# Substitutions in a minibinder against a Gemmatimonas four helix bundle protein

The target is a four helix bundle protein from Gemmatimonas.

Target sequence: MWQRAQSFAAAVYGATTTMRGRDVVSLRSQLRRASQSIAANIAEGANAAGARDFARYLQISIGSASETESHLDLARRTSVVDDAVAMPLIDEVVEIRRMLIVLRRRVLAG

Starting binder sequence: SIEEFRKLLKEILRRKMKRFGLENDEELIEAIESAIEKMNEEQLRQFKEMLEKIEEKVKKGVSPEEARLRFLIALAIIV

A model of the two together, with the target as the first chain:
Amino acid sequence: MWQRAQSFAAAVYGATTTMRGRDVVSLRSQLRRASQSIAANIAEGANAAGARDFARYLQISIGSASETESHLDLARRTSVVDDAVAMPLIDEVVEIRRMLIVLRRRVLAG
Amino acid sequence: SIEEFRKLLKEILRRKMKRFGLENDEELIEAIESAIEKMNEEQLRQFKEMLEKIEEKVKKGVSPEEARLRFLIALAIIV
């Protein structure tokens, strides 16, 4: 998940390079922060002392994935990011979130 | 070949999944096997090394619960 989430954050960074101007700078910053937070919290969880601690970091990553999806949807609806760019990113973050939920469930089941 | 290496890692993965009681988790297995198909040769070697380190810890007396947790953490990092 970390590898996939990091590749996703790089793709978001590239897709948001054209978001220039005062009226979109805040959305660009929030989108980049949220997408980078997905991988960062997975990596932070790698030092977990136990399953509940690891699951807590995974939950933070899941929340960041949901926030990223929300920002991408707004960027798409306002035409700040083209549909052809935004839709594949939305599909990818939804898949990342789904797998994080599965992983967290397995961590807690043991 | 790289494809033979992927096949070997999938077999190792399924054996480890069975060891930790995860063999019926088709959704997790499919996600990991899909990730293996996308890995380059260096990533495949890194994944194999992570699995070997877990096995070394088990031989040194790490509890089954700790070994299972470290396996799930390794999957989370490499996938």

All structures, and every effect of a substitution on binding, are computed rather than measured.

## Arg68His and Ile77Val

In helix 4 of the starting binder, Arg68 hydrogen bonds to the backbone of target Arg106, and Ile77 rests against target Ala46. Replacing both is predicted to impair binding severely. The variant has no reliable placement on the target; the shorter side chains may fail to reach their partners.

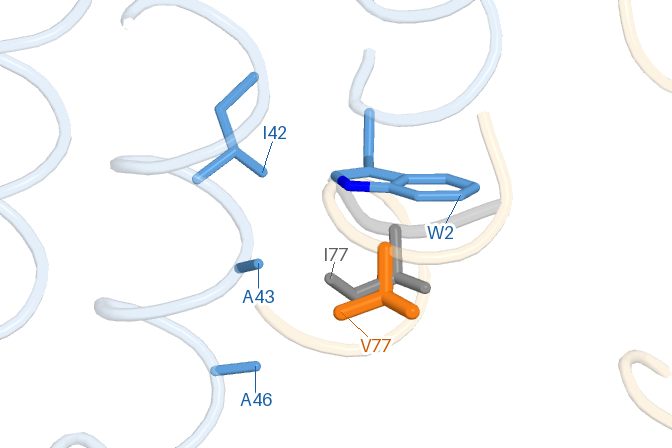
Ile77Val near target Trp2, Ile42, Ala43 and Ala46, with the old side chain gray, the new one orange and target residues blue. Here and below, any dashes link polar atoms that lie close in one sampled model; the description keeps to bonds found in a majority of the models.

## Leu28Trp, Ile78Ala and Val79Lys

Binder Leu28, in helix 2, grazes target Met99, Val102 and Arg106. At the binder's C-terminus, Ile78 brushes target Gln3, and Val79 makes backbone hydrogen bonds with target Met1 and Arg4. Predicted binding is greatly reduced. No dependable pose emerges, so crowding by tryptophan is only one possible cause.

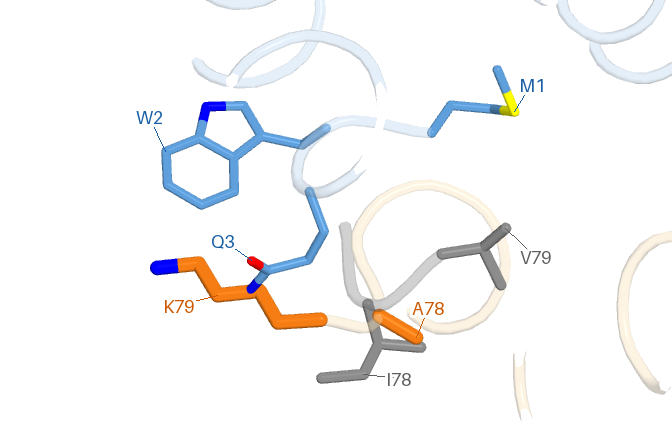
Val79Lys and Ile78Ala, laid onto the earlier pose, beside target Met1, Trp2 and Gln3.

## Leu22Phe, Arg68Ile and Ala76Val

Leu22, in a binder loop, lightly contacts target Arg106, whose backbone accepts a hydrogen bond from binder Arg68. In helix 4, the backbone of binder Ala76 bonds to that of target Met1 and Trp2. Together the substitutions are predicted to impair binding greatly, and the pose becomes uncertain. A branched valine may fit poorly where the backbones meet, though its effect is not isolated.

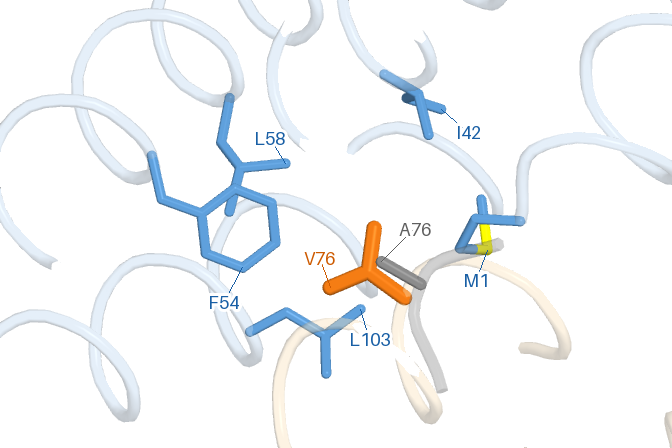
Ala76Val among target Met1, Ile42, Phe54, Leu58 and Leu103.

## Ile77Asn and Val79Tyr

Binder Ile77 sits on target Ala46, while Val79 holds target Met1 and Arg4 through its backbone. Predicted binding is essentially unchanged, and the starting design remains the running best. Asn77 only skims the target, whereas Tyr79 lies against target Met1 and Met99 and makes backbone bonds with Met1, Trp2 and Gln3. Binder Ala31 leaves target Met99. The gains and losses plausibly cancel.

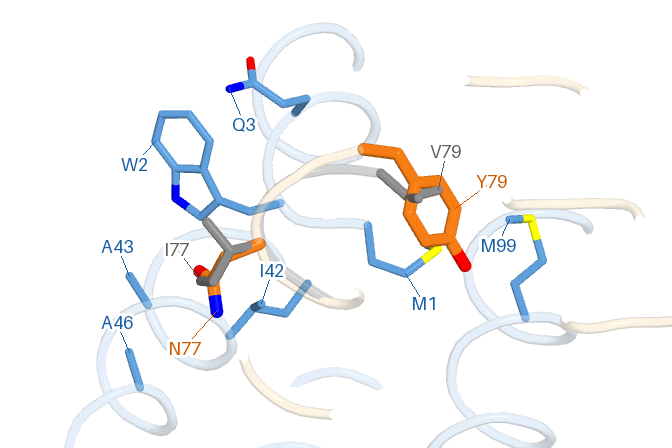
Val79Tyr and Ile77Asn with target Met1, Trp2, Gln3, Ala46 and Met99.

## Glu27Ala and Leu69Ile

Binder Glu27, in helix 2, lies against target Arg98 and Val102 and forms a salt bridge with that arginine. Leu69, in helix 4, covers target Gly50, Ala51 and Phe54. This pair is predicted to impair binding. Ala27 makes no lasting contact and Ile69 keeps only target Ala51, so the lost charge pair, the reduced packing or both could be responsible.

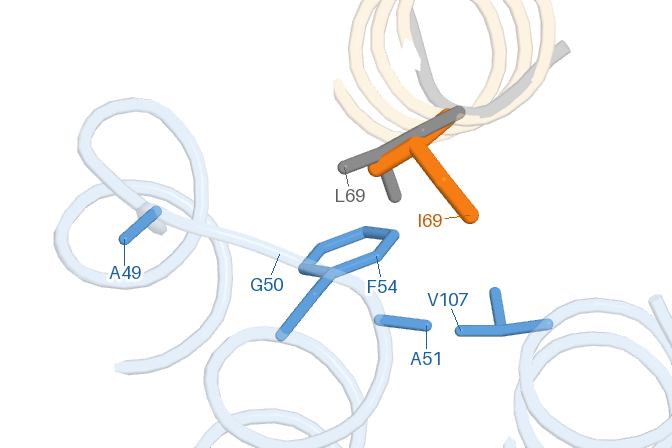
Leu69Ile beside target Gly50, Ala51 and Phe54.

## Glu27Asp and Leu28Met

These are neighbors in binder helix 2, where Glu27 pairs with target Arg98 and Leu28 just reaches target Met99, Val102 and Arg106. Predicted binding is improved, and the variant becomes the running best. Asp27 gives up its packing but keeps the salt bridge, Met28 settles against target Arg106, and binder Ala31 loses target Met99. The shorter acid apparently suffices, but the two contributions cannot be separated.

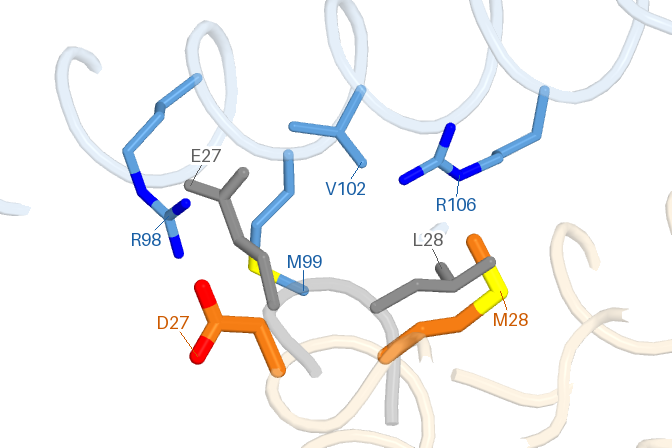
Glu27Asp and Leu28Met facing target Arg98, Met99, Val102 and Arg106.

## Arg68Gln

Binder Arg68, bonded to the backbone of target Arg106, now changes alone. The substitution is predicted to improve binding greatly and is carried forward. Gln68 also hydrogen bonds to target Arg106. Binder Leu22 closes onto that arginine and Met28 gains target Val102 and Leu103, although Leu69 loses target Phe54. Removing a positive charge beside the target's arginine probably lets this region fit more closely. His68 and Ile68 would also remove it, but came with other substitutions that could mask a benefit.

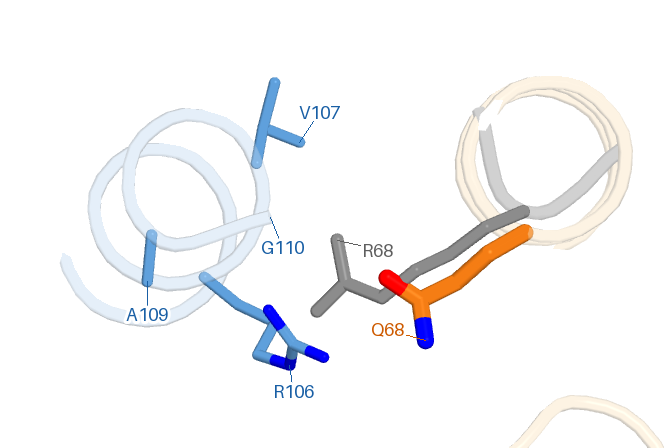
Arg68Gln near target Arg106, Val107, Ala109 and Gly110.

## Ile73Lys and Ile77Met

On successive turns of binder helix 4, Ile73 contacts target Ala46 and Phe54, and Ile77 contacts target Trp2 and Ala46. Predicted binding falls sharply. Lys73 keeps its partners and bonds to the backbone of target Ala48, while Met77 adds target Ala43. However, binder Gln68 and Arg70 lose hydrogen bonds to target Arg106 and Ala48 respectively. The lysine may compete with Arg70, and its charge may be costly on a hydrophobic surface.

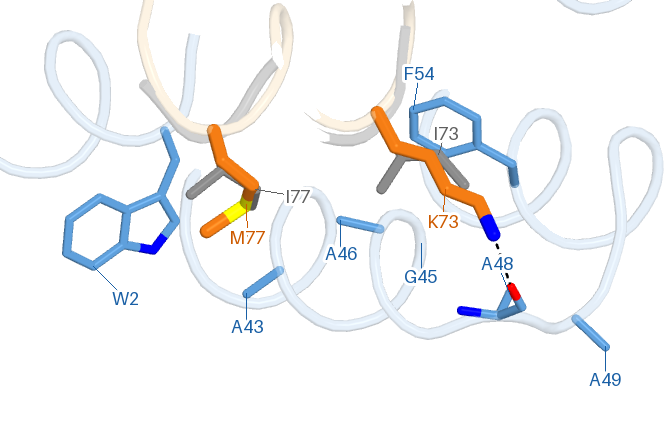
Ile77Met and Ile73Lys with target Trp2, Ala43, Ala46, Ala48 and Phe54.

## Lys38Glu

Lys38, in binder helix 2, lies close to the like charge of target Arg4. Reversing its charge is predicted to impair binding severely. Glu38 finds no stable partner, and binder Asp25 and Gln68 respectively lose their packing and hydrogen bond with target Arg106. The salt bridge one might expect does not form, and the distant losses suggest that the binder shifts.

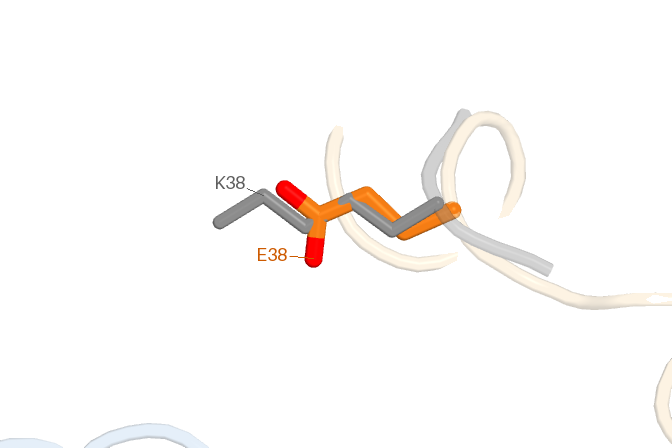
Lys38Glu, with the old binder laid onto the new pose and no target residue near enough to draw.

## Asp25Tyr, Ile77Thr and Ile78Asn

Asp25, in a binder loop, lies against target Arg106 and forms a salt bridge with it. Binder Ile77 covers target Trp2 and Ala46, and Ile78 grazes target Gln3. Predicted binding is much reduced, with no trustworthy docking arrangement. Removing a charge pair while making a hydrophobic contact polar probably weakens separate parts of the interface at once.

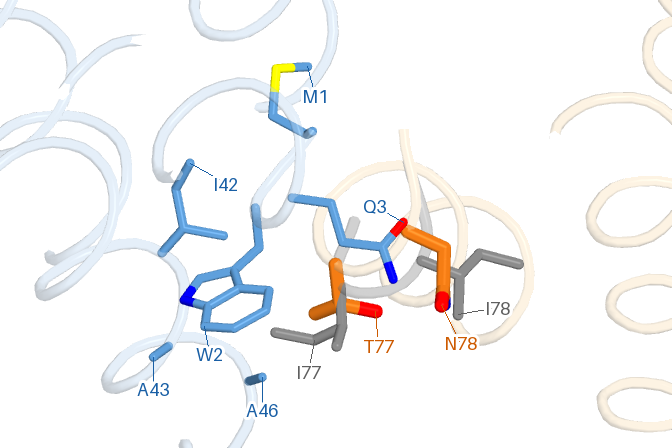
Ile77Thr and Ile78Asn near target Trp2, Gln3 and Ala46.

## Ile73Lys and Ile78Val

Binder Ile73 rests on target Ala46 and Phe54, whereas Ile78 has only a glancing contact with target Gln3. The variant is predicted to impair binding greatly. Val78 behaves much like isoleucine, but Lys73 again bonds to target Ala48, and binder Arg70 loses the backbone of target Ala48 and Ala49. In both Lys73 variants, binder Met50 also leaves target Gln3. The repeated pattern implicates the lysine without isolating it.

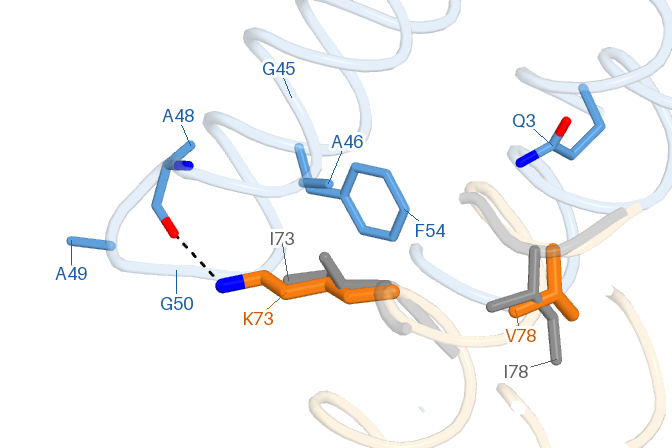
Ile73Lys and Ile78Val with target Gln3, Ala46, Ala48, Ala49 and Phe54.

## Lys38Arg

This substitution keeps the positive charge of binder Lys38 beside target Arg4. Predicted binding is greatly reduced. Arg38 remains near that arginine and gains a salt bridge with target Glu92, so the contacts do not explain the result.

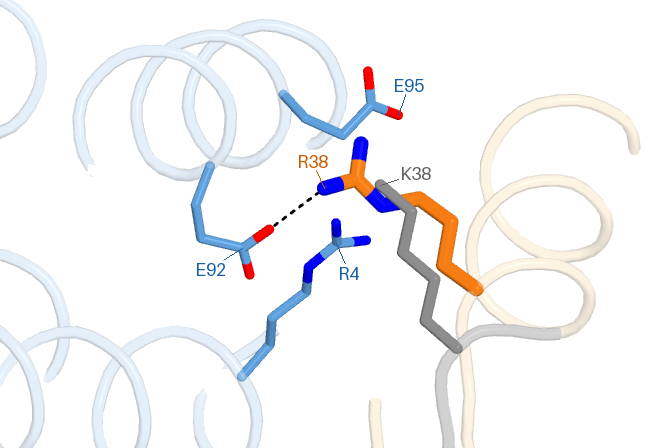
Lys38Arg near target Arg4, Glu92 and Glu95.

## Glu23Ala

Glu23 sits in a binder loop and has no persistent contact with the target. Alanine here is predicted to impair binding severely. Ala23 makes no lasting contact either, but binder Asp25 loses both its salt bridge and its packing with target Arg106, and binder Met28 leaves that arginine too. Glu23 may help position the loop, or add negative charge that attracts the arginine from a distance.

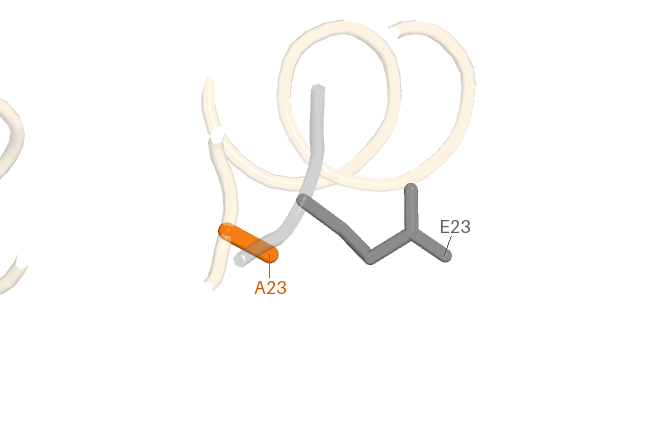
Glu23Ala, with the old binder laid onto the new pose and no target residue within drawing range.

## Arg70Asn and Leu72Gly

In binder helix 4, Arg70 bonds to the backbone of target Ala48 and Ala49, and Leu72 nestles against target Leu103, Arg106 and Val107. Predicted binding drops steeply, and the binder cannot be placed with confidence. Glycine removes a hydrophobic side chain and tends to destabilize helices, while asparagine may be too short to reach the target's loop.

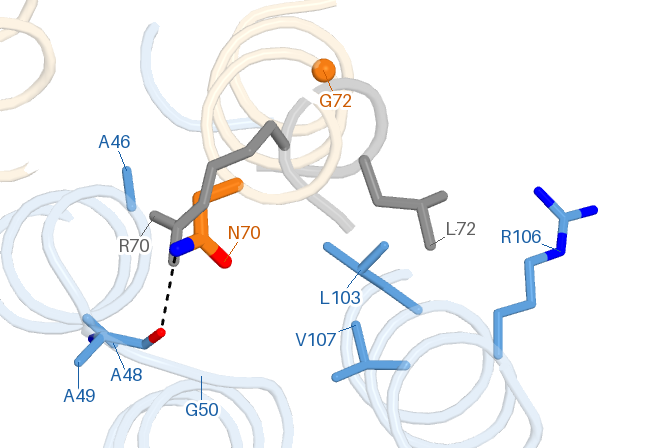
Arg70Asn and Leu72Gly with target Ala48, Ala49, Leu103, Arg106 and Val107.

## Met28Leu, Glu65Lys and Ile77Met

Binder Met28 contacts target Val102, Leu103 and Arg106. In binder helix 4, Glu65 has no regular partner and Ile77 lies on target Trp2 and Ala46. The combination is predicted to improve binding and becomes the running best.

The restored Leu28 keeps methionine's partners, and Lys65 bonds to the backbone of target Gly110. Met77 spreads over target Trp2, Ile42, Ala43 and Ala46, adding a backbone hydrogen bond to target Gln3. These gains may outweigh the loss of binder Gln68's bond to target Arg106, though no substitution can take sole credit. The tolerance of Met77 here casts further suspicion on its earlier companion, Lys73.

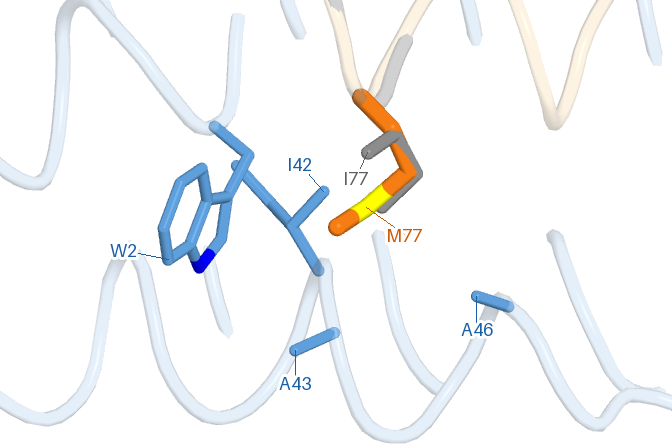
Ile77Met against target Trp2, Ile42, Ala43 and Ala46.

## Lys38Gln

Binder Lys38, still beside target Arg4, now becomes neutral. Predicted binding is about the same, so the running best keeps lysine. Gln38 hydrogen bonds to the target's arginine, and the lack of benefit suggests that the original repulsion costs little. Charge alone cannot explain why glutamine is tolerated when glutamate and arginine are not.

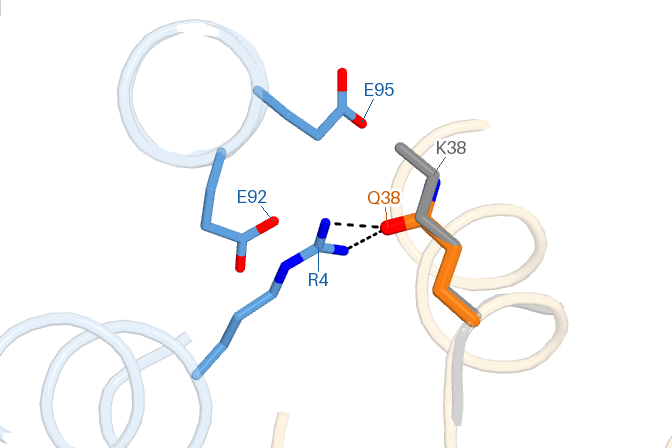
Lys38Gln beside target Arg4, Glu92 and Glu95.

## Leu72Lys and Val79Lys

Binder Leu72 fits against target Leu103, Arg106 and Val107, while Val79 touches target Met1 and makes a backbone bond with target Arg4. The two lysines are predicted to impair binding greatly, leaving no credible pose. Each would put positive charge into a hydrophobic contact near a target arginine, so either could be responsible.

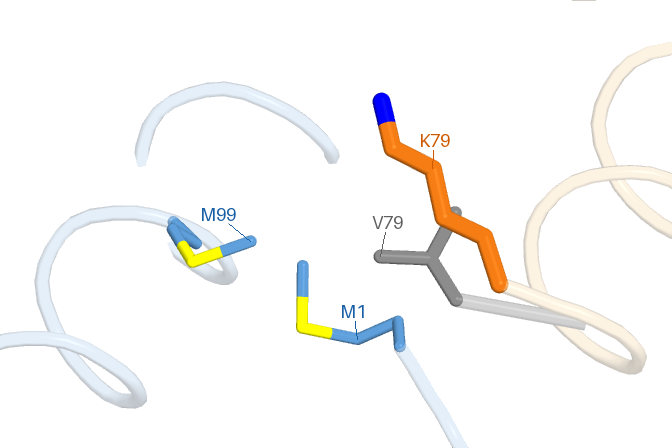
Val79Lys near target Met1 and Met99.

## Ser34Arg

Ser34, in binder helix 2, is in marginal contact with target Glu95 and Arg98. Predicted binding hardly changes, and the substitution is not kept. Arg34 forms a salt bridge with target Glu95 but also approaches target Arg98, so attraction and repulsion may balance.

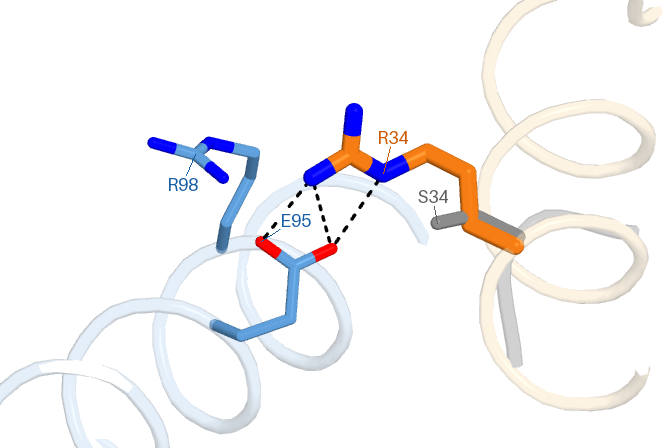
Ser34Arg with target Glu95 and Arg98.

## Glu30Gln and Arg70Glu

Binder Glu30, in helix 2, makes no sustained contact, whereas Arg70 holds the backbone of target Ala48 and Ala49. Predicted binding is sharply reduced. Neither new residue engages the target, and binder Leu28 loses target Val102, Leu103 and Arg106, although binder Ala31 regains target Met99. A carboxylate cannot donate hydrogen bonds to backbone carbonyls, making Arg70Glu the likelier cause.

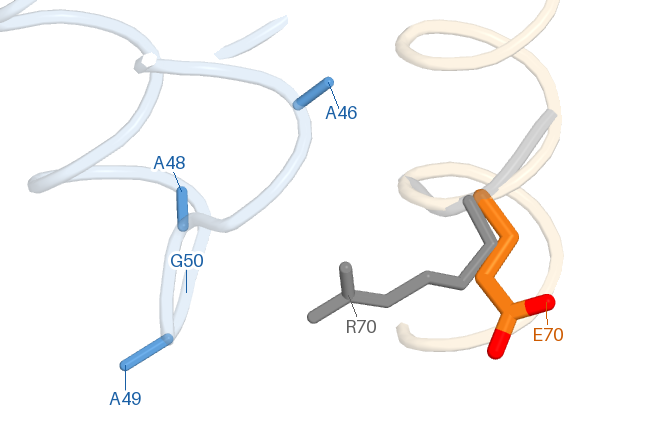
Arg70Glu beside target Ala46, Ala48, Ala49 and Gly50.

## The design with Glu27Asp, Glu65Lys, Arg68Gln and Ile77Met

The overall best design carries these four substitutions, with position 28 back to leucine. Its predicted binding is greatly improved over the start, and its interface is modelled with confidence.

Final binder sequence: SIEEFRKLLKEILRRKMKRFGLENDEDLIEAIESAIEKMNEEQLRQFKEMLEKIEEKVKKGVSPKEAQLRFLIALAMIV

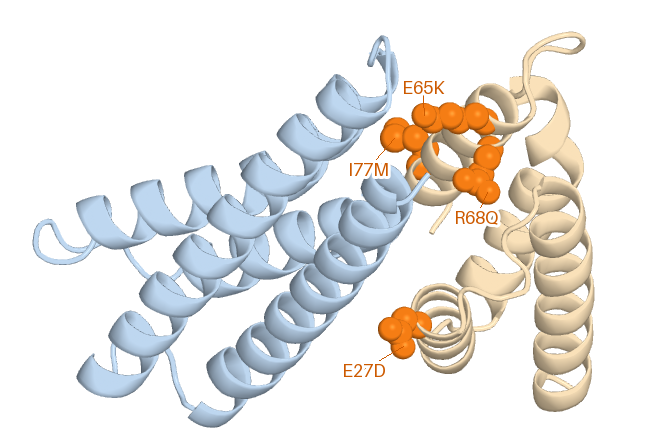
The final complex, with the target pale blue, the binder pale orange and side chains that differ from the start as orange spheres.

## What this target wants from a binder

The predictions favor a hydrophobic face on binder helix 4: Leu69 on target Gly50 and Ala51, Leu72 on target Leu103 and Val107, Ile73 on target Ala46 and Phe54, and Met77 around target Trp2 and Ile42. Long hydrogen bond donors at binder positions 65 and 70 reach the target's backbone, while a small Ala76 and an uncharged residue 79 accompany backbone pairing with the target's N-terminus.

Around target Arg106, they favor binder leucines at 22 and 28, acids at 23 and 25, and neutral glutamine at 68, the clearest single gain. An acid at binder position 27 also appears useful.

They argue against lysine at binder positions 72, 73 and 79 and against replacing Arg70, although these changes were seen only in combinations. They also disfavor glutamate or arginine at 38 and alanine at 23. Extra polar contacts from positions 34 and 38 bring no predicted gain, so preserving the hydrophobic face and the surroundings of target Arg106 comes first.